The target is metallo-beta-lactamase domain-containing protein 1 from Methanococcales, possibly just one domain of it.

Target sequence: MLRLIYEGKLLRRGMKILEAASSVTFIETGSHRIVVDTSSQDKRDRILKGLERLGLSPRDIDVVINTHSHWDHLGNNDLFKDTEIINYENYRSLKDREIEILETPGHTWDSISVIHGNYIVVGDAVPLRDNVVKEVAPGVNVNRELALKTLKMIKSLEKHIVTGHDGIFYNNKR

Starting minibinder: QYYEEEISEVFQKFYKKYQKKFEKFMKKHGKGFSDEEQKRLLIRFQNQAFKEFRKENGLYAFA

Predicted structure:
């Protein structure tokens, strides 16, 4: 079961970014309760209320997965003080048959994505739904060709895409 | 969208400075580094570039 706790936000004025906060995704498997990314620090209450609507507190979360190490994706990791934190460096240690983790470089060298069922949580490998629609790499990237290759690979999976900042892009093909 | 392409041009011009710093560091000190050590260092230079880009372009509180 996958629930979007927070859809994320990216607000711009021309070239200036006025607000950026990652999406926050809850995943429950037969083995784990997982949060993927914890957004920016100012979204703390949104996360707490989203968990509360599910009948949960931060202590009920077994695993936090960070798609990459940017501040607006890990800003509330401290809510989960006794929880295992999974990232690029240690993701192979997660043992859950309902979860597959892919390396999805381009936005950063150390970006990862999380597959659960018909969903993939991609962080800033796909920051906005428009990146899918227009097939445009994220503008902030360490290698544009690699970021575009990663985007195309993600699209080829034909899954629903939980974007970094712009909710879910639903794949009608399922 | 045109915002992504414009930001890409601005960021890539900015990021190239850090790529050159990484290349210079590896030329001087990179003998004997494993592929994993090189990648960790590359990630460190990447993170510094993102930090400075945010600082100069108006929002320092996000990624």
């Amino acid at each position: 079961m996958l629930r979007l706790i927070y859809e994320g936000k990216l607000l711009r004025r021309g070239m200036k970014i006025l607000e950026a906060a990652s999406s926050v995704t809850f995943i429950e498997t037969g083995s784990h309760r997982i949060v993927v990314d914890t957004s920016s620090q100012d979204k703390r209450d949104r996360i707490l209320k989203g968990l509360e609507r599910l009948g949960l507190s931060p202590r009920d979360i077994d695993v936090v997965i960070n798609t990459h190490s940017h501040w607006d994706h890990l800003g509330n990791n401290d809510l989960f003080k006794d929880t295992e934190i999974i990232n690029y460096e240690n993701y192979r240690s997660l043992k859950d048959r309902e979860i597959e983790i892919l390396e999805t470089p381009g936005h950063t060298w150390d970006s990862i994505s999380v597959i659960h069922g018909n969903y993939i949580v991609v962080g800033d490998a796909v920051p906005l739904r428009d990146n899918v629609v227009k097939e445009v790499a994220p503008g902030v990237n360490v290698n544009r060709e690699l970021a575009l290759k990663t985007l195309k690979m993600i699209k080829s999976l034909e899954k629903h895409i939980v974007t970094g900042h712009d909710g879910i892009f639903y794949n009608n093909k399922r | 969208q045109y915002y992504e392409e414009e930001i890409s041009e601005v960021f890539q011009k900015f990021y190239k400075k850090y790529q050159k710093k990484f290349e210079k560091f590896m030329k001087k000190h990179g003998k004997g580094f494993s592929d994993e050590e090189q990648k960790r260092l590359l990630i460190r230079f990447q993170n510094q570039a993102f930090k400075e880009f945010r600082k100069e372009n108006g929002l320092y509180a996000f990624a």

Every structure here is predicted, and each verdict on binding is computed from the modelled interface rather than measured.

## Glu4→Lys/Ser8→Glu

In the binder's first helix, Glu4 forms a salt bridge with the target's Arg12 and touches its Pro138 and Gly139, while Ser8 rests against that same glycine. What does rearranging the charges here do?

Prediction: The mutant ranks about level with the starting design, which remains the baseline. Lys4 lies against target Arg12 despite their like charges, and Glu8 still meets target Gly139. The salt bridge seems dispensable, though new contacts from the binder's Tyr60 may compensate.

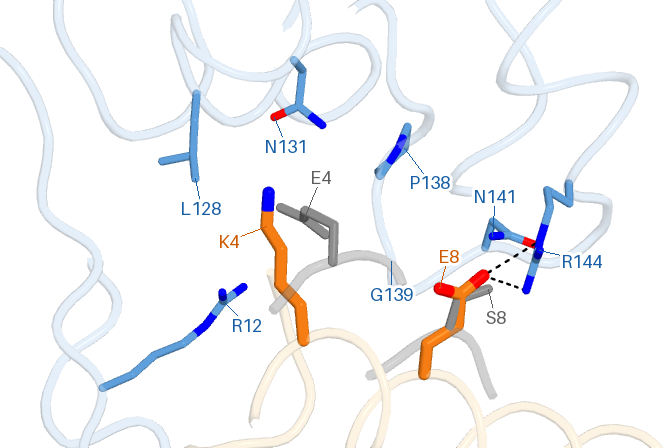
Glu4→Lys/Ser8→Glu near target Arg12, Pro138 and Gly139, with old side chains in gray, new ones in orange and target residues in blue. Only one of the repeated predictions is pictured each time, with dashes for its possible hydrogen bonds; the discussion ignores those that don't recur across predictions.

## Ala61→Val/Phe62→Trp

In the binder's tail, Ala61 grazes target Trp71 and Phe62 leans on target Ile17. How do larger side chains fare?

Prediction: The ranking hardly moves, and the baseline stays. Neither new residue settles against the target, suggesting that Phe62's contact is worth little.

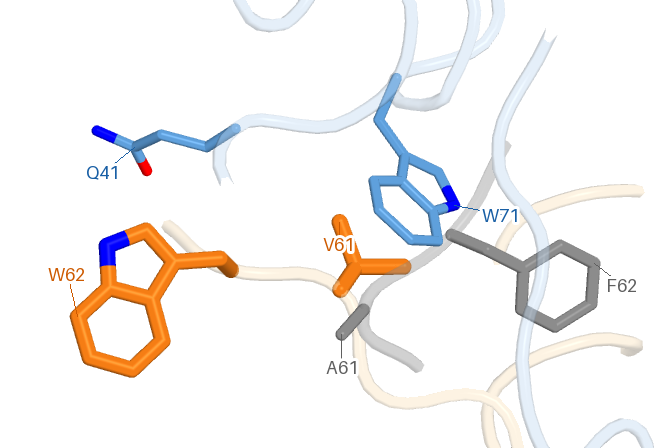
Ala61→Val/Phe62→Trp with target Gln41 and Trp71, the old binder overlaid on the new pose.

## Glu4→Ile/Phe11→Gln

Glu4 pairs with target Arg12 and hydrogen-bonds to the backbone of target Gly139. Two turns along, Phe11 covers target Val140 and Asn141. Can these positions trade polar and hydrophobic character?

Prediction: This mutant scores far below the baseline and is dropped. It cannot be placed reliably on the target. Losing the ring over target Val140 is a plausible cause, but Ile4 also gives up side-chain hydrogen bonding.

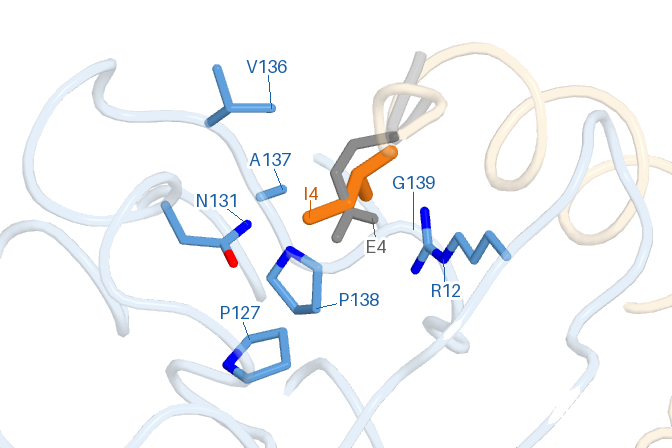
Glu4→Ile beside target Arg12, Pro138 and Gly139.

## Phe62→Gln/Ala63→Val

Phe62 touches target Ile17, while the terminal Ala63 has no regular partner. What if the hydrophobic bulk moves to the very end?

Prediction: The pair is computed to be neutral and is not kept. Both new residues only brush target Trp71, again implying that the ring at 62 is expendable.

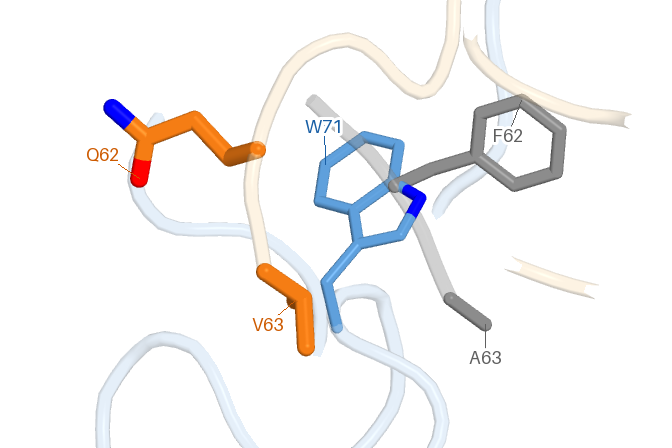
Phe62→Gln/Ala63→Val near target Trp71, the old binder overlaid on the new pose.

## Lys39→Phe/Ala63→Pro

Lys39, in the binder's second helix, lies along target Tyr88 and hydrogen-bonds to it. Ala63 is free of the target. What comes of putting a ring at each?

Prediction: The mutant ranks higher and becomes the baseline. Phe39 nestles against target Tyr88 and Trp109, the binder's Ile43 also reaches that tryptophan, and Pro63 meets target Ile17. Aromatic packing may outweigh the lost hydrogen bond, though proline could contribute by stiffening the tail.

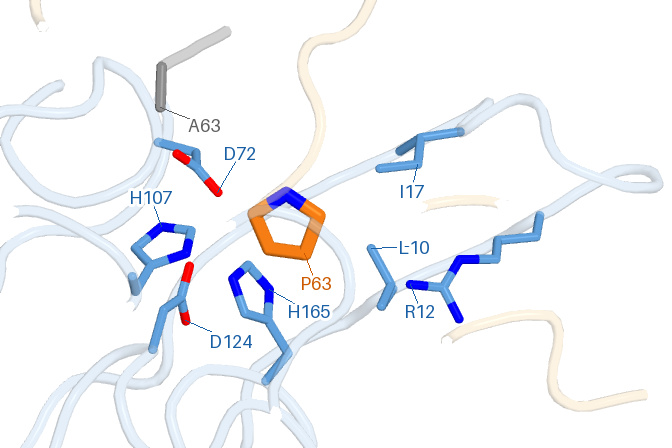
Ala63→Pro with target Arg12, Ile17 and Asp72, the old binder overlaid on the new pose.

## Tyr15→Gln/Ile43→Phe

Tyr15, in the first helix, hydrogen-bonds to target Trp109 and touches target Val142. From the second helix, Ile43 meets the target's Trp109 and Asp110. Can one shrink while the other grows?

Prediction: The change is expected to hurt badly, so the baseline stands. No dependable binding pose emerges. Gln15 may cover too little surface, Phe43 may fit its site poorly, or both.

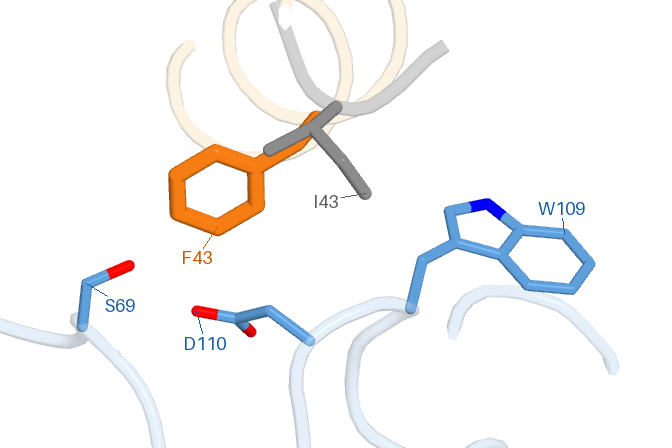
Ile43→Phe beside target Ser69, Trp109 and Asp110.

## Asn57→Tyr

Asn57, at the end of the second helix, makes no lasting contact with the target. Does a tyrosine here make a difference?

Prediction: It is computed to be favorable and joins the baseline. The ring lies against target Met15, and Tyr57's backbone hydrogen-bonds to that of target Ile17. Anchoring the ring probably holds the main chain against the edge of this target strand. Other contacts shift too, with the binder's Arg40 gaining a salt bridge to target Glu89.

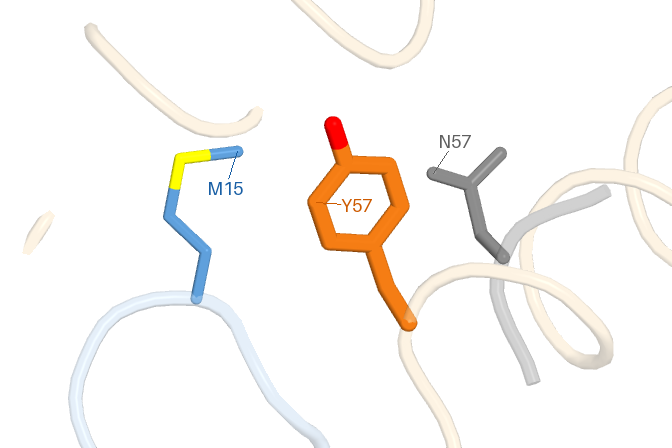
Asn57→Tyr next to target Met15.

## Arg54→Met/Phe62→Gln

Arg54, in the second helix, rests on target Ile17, and Phe62 no longer engages the target. What happens with methionine and glutamine in their places?

Prediction: This mutant scores above the baseline, and both mutations carry forward. Met54 keeps the contact with target Ile17, the binder's Phe53 joins it there, and Gln62 stays unengaged. An uncharged, flexible chain likely suits that hydrophobic patch better than arginine, although Met54 is not tested alone.

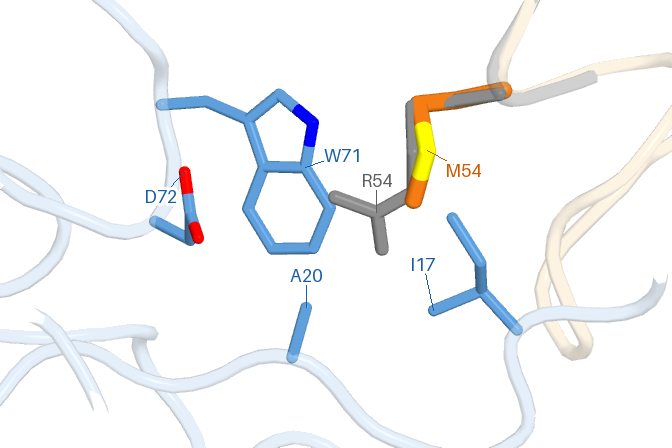
Arg54→Met among target Ile17, Ala20, Trp71 and Asp72.

## Phe11→Tyr/Ala61→Leu

Phe11 sits over the target's Val140 and Asn141, while Ala61 now has no consistent partner. What do an added hydroxyl and a longer tail side chain bring?

Prediction: Together they are expected to help, giving a new baseline. Tyr11 preserves the ring's contacts, and Leu61 spreads across the target's Ile17, Leu18, Glu19 and Trp71. The binder's Pro63 also settles on that tryptophan. Leucine may reach a surface that the earlier valine could not, though Tyr11 may share the credit.

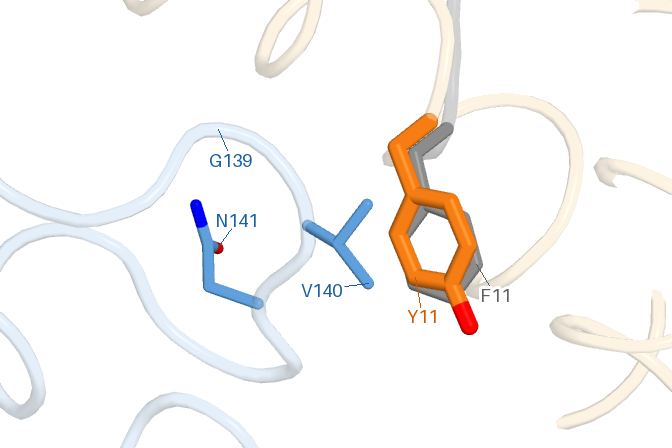
Phe11→Tyr over target Gly139, Val140 and Asn141.

## Glu5→Arg/Phe53→Tyr

Glu5, in the first helix, only skims target Arg144. Phe53, in the second, spans the target's Ile17 and Val140. How do a charge reversal and another hydroxyl fare?

Prediction: The mutant scores much like the baseline and is set aside. Tyr53 retains the packing and hydrogen-bonds to target Arg12, but the binder's Glu4 loses its salt bridge to that arginine. Arg5 also brings a like charge near target Arg144, so gains and losses may cancel.

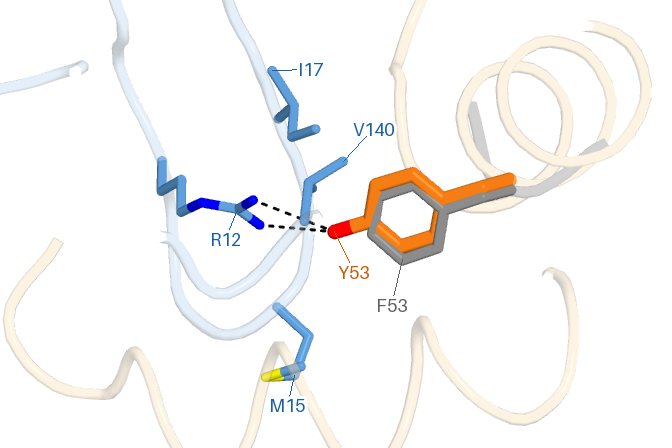
Phe53→Tyr among target Arg12, Met15, Ile17 and Val140.

## Gln1→Asp/Ile43→Tyr

Gln1, at the binder's tip, glances off target Lys134, and Ile43 fits against the target's Trp109 and Asp110. What do an acid and a tyrosine do here?

Prediction: The pair is computed to be unfavorable and is discarded. Asp1 finds no partner. Tyr43 hydrogen-bonds to target Glu89 but leaves target Trp109. Together with the Phe43 mutant, this hints that a compact aliphatic side chain fits better than a ring, though neither mutant isolates position 43.

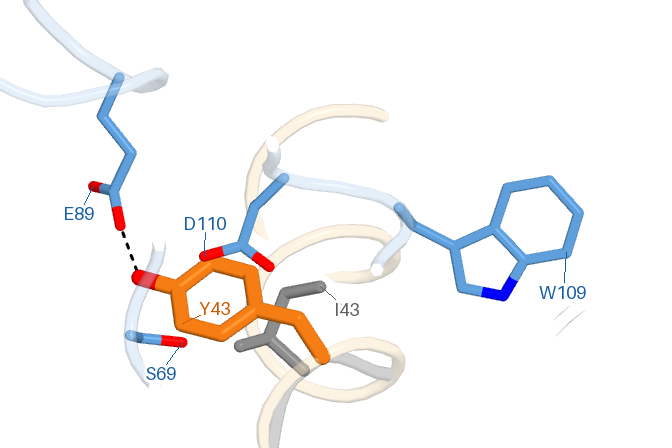
Ile43→Tyr with target Glu89, Trp109 and Asp110.

## Gln12→Phe/Phe53→Val

Gln12, in the first helix, hydrogen-bonds to both the side chain and backbone of target Asn141. Phe53 bridges the target's Ile17 and Val140. Can the binder gain a ring at one site and give one up at the other?

Prediction: The mutant ranks far lower, and the baseline holds. Phe12 cannot form those hydrogen bonds and merely grazes target Val142. Val53, apparently too short, loses touch with the target. Either loss could explain the drop.

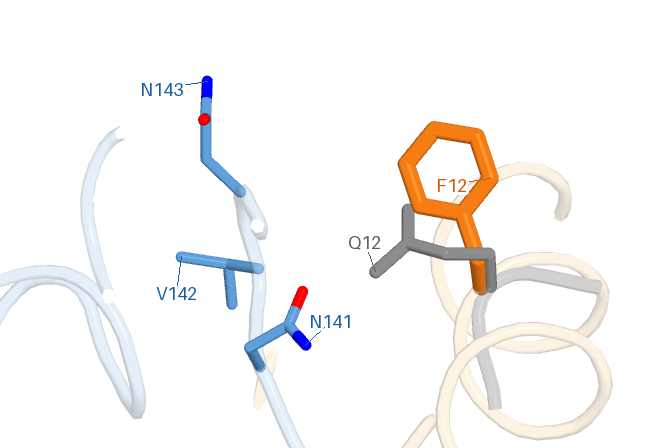
Gln12→Phe beside target Asn141, Val142 and Asn143.

## Glu4→Gln

Glu4 now pairs with target Arg12, touches the target's Val136 and Pro138, and hydrogen-bonds to its Asn131 and Gly139. How much does its charge matter?

Prediction: The ranking is essentially unchanged, and the baseline keeps Glu4. Gln4 retains the contact with target Val136 and the bond to the backbone of target Gly139, but loses the rest. As the Lys4 mutant suggested, a negative charge appears optional.

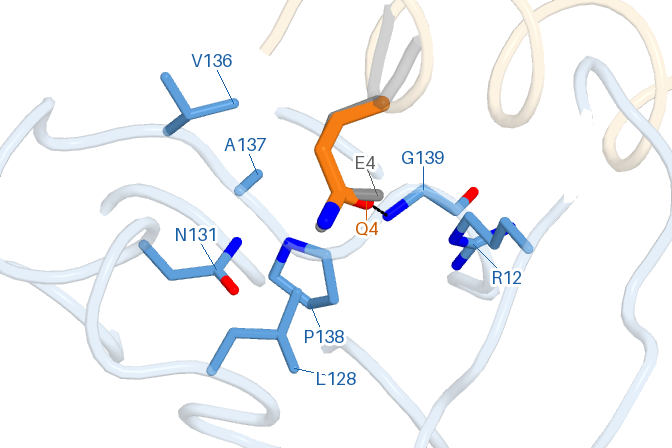
Glu4→Gln with target Arg12, Asn131, Val136 and Gly139.

## Gln46→Leu/Pro63→Met

Gln46, in the second helix, touches the target's Thr108 and Val142 and hydrogen-bonds to its Asp110 and the backbone of its Trp109. Pro63 rests on target Trp71. How do leucine and methionine compare?

Prediction: This mutant scores below the baseline and is not adopted. Leu46 makes only faint contact, Met63 drifts free, and the binder's Tyr15 and Leu42 lose their hold on target Trp109. Glutamine's amide probably helps organize this patch, though the looser tail may also cost something.

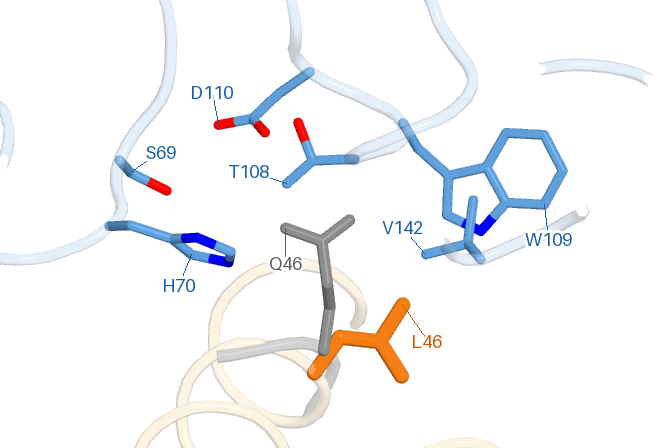
Gln46→Leu among target Thr108, Trp109, Asp110 and Val142.

## Tyr11→Leu/Tyr57→Gln

Tyr11 covers the target's Val140 and Asn141. Tyr57 lies on target Met15 and pairs its backbone with that of target Ile17. Can smaller residues do the same jobs?

Prediction: The swap is computed to be strongly unfavorable, leaving the baseline in place. Leu11 holds only target Val140, and Gln57 loses the backbone bond and most of the packing. This fits the earlier gain from Tyr57, and both mutants lacking a ring at 11 rank far lower, although each carries a second mutation.

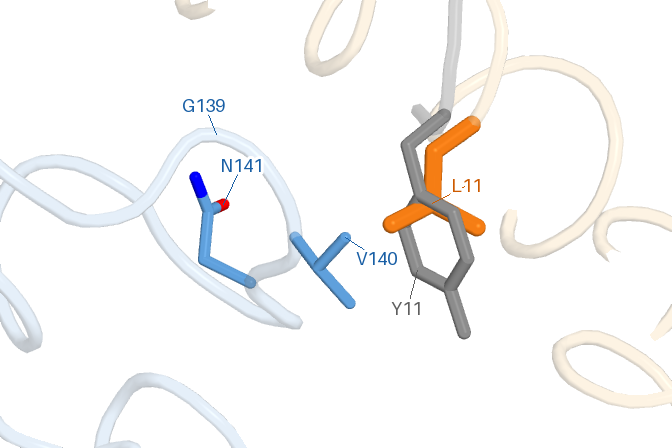
Tyr11→Leu over target Gly139, Val140 and Asn141.

## His29→Asn/Glu56→Ile

His29, in the first helix, stays clear of the target. Glu56, in the second, reaches target Lys16 through a backbone hydrogen bond. Do these side chains count?

Prediction: No real effect is expected, and the baseline is retained. Neither new residue engages the target, so the lost hydrogen bond seems to matter little.

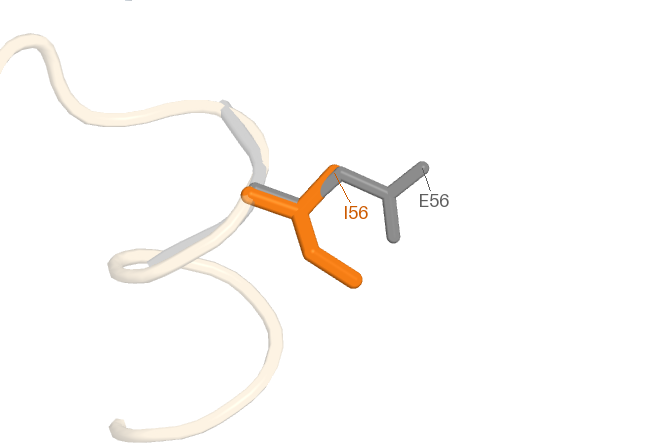
Glu56→Ile, with no target residue close enough to be drawn.

## What this target wants

The best design is the baseline reached with Phe11→Tyr/Ala61→Leu. It ranks far higher than the start and has a confidently predicted interface. In all, it carries Phe11→Tyr/Lys39→Phe/Arg54→Met/Asn57→Tyr/Ala61→Leu/Phe62→Gln/Ala63→Pro.

Final sequence: QYYEEEISEVYQKFYKKYQKKFEKFMKKHGKGFSDEEQFRLLIRFQNQAFKEFMKEYGLYLQP

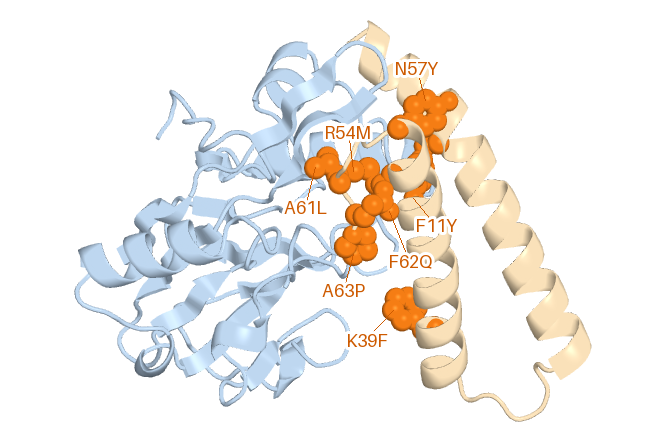
The final complex, with the target in pale blue, the binder in pale orange and side chains that differ from the start as orange spheres.

The predictions favor hydrophobic cover for the target's Met15, Ile17 and Trp71. The binder supplies it with a ring at 53, Met54, Tyr57, Leu61 and Pro63. Tyr57 is the only improvement demonstrated alone, so the other preferences are inferred from paired mutations.

Along the target's loop from Gly139 to Val142, they favor an aromatic residue at binder position 11 and hydrogen bonds from Gln12. Around the target's Tyr88, Trp109 and Asp110, they favor Phe39, the compact Ile43, and the hydrogen-bonding Tyr15 and Gln46.

Binder positions 29, 56 and 62 look tolerant, as does the charge at 4. The predictions argue against removing the rings at 11, 15, 53 or 57, putting a ring at 43, or trading the glutamines at 12 and 46 for hydrophobic residues that cannot make their hydrogen bonds.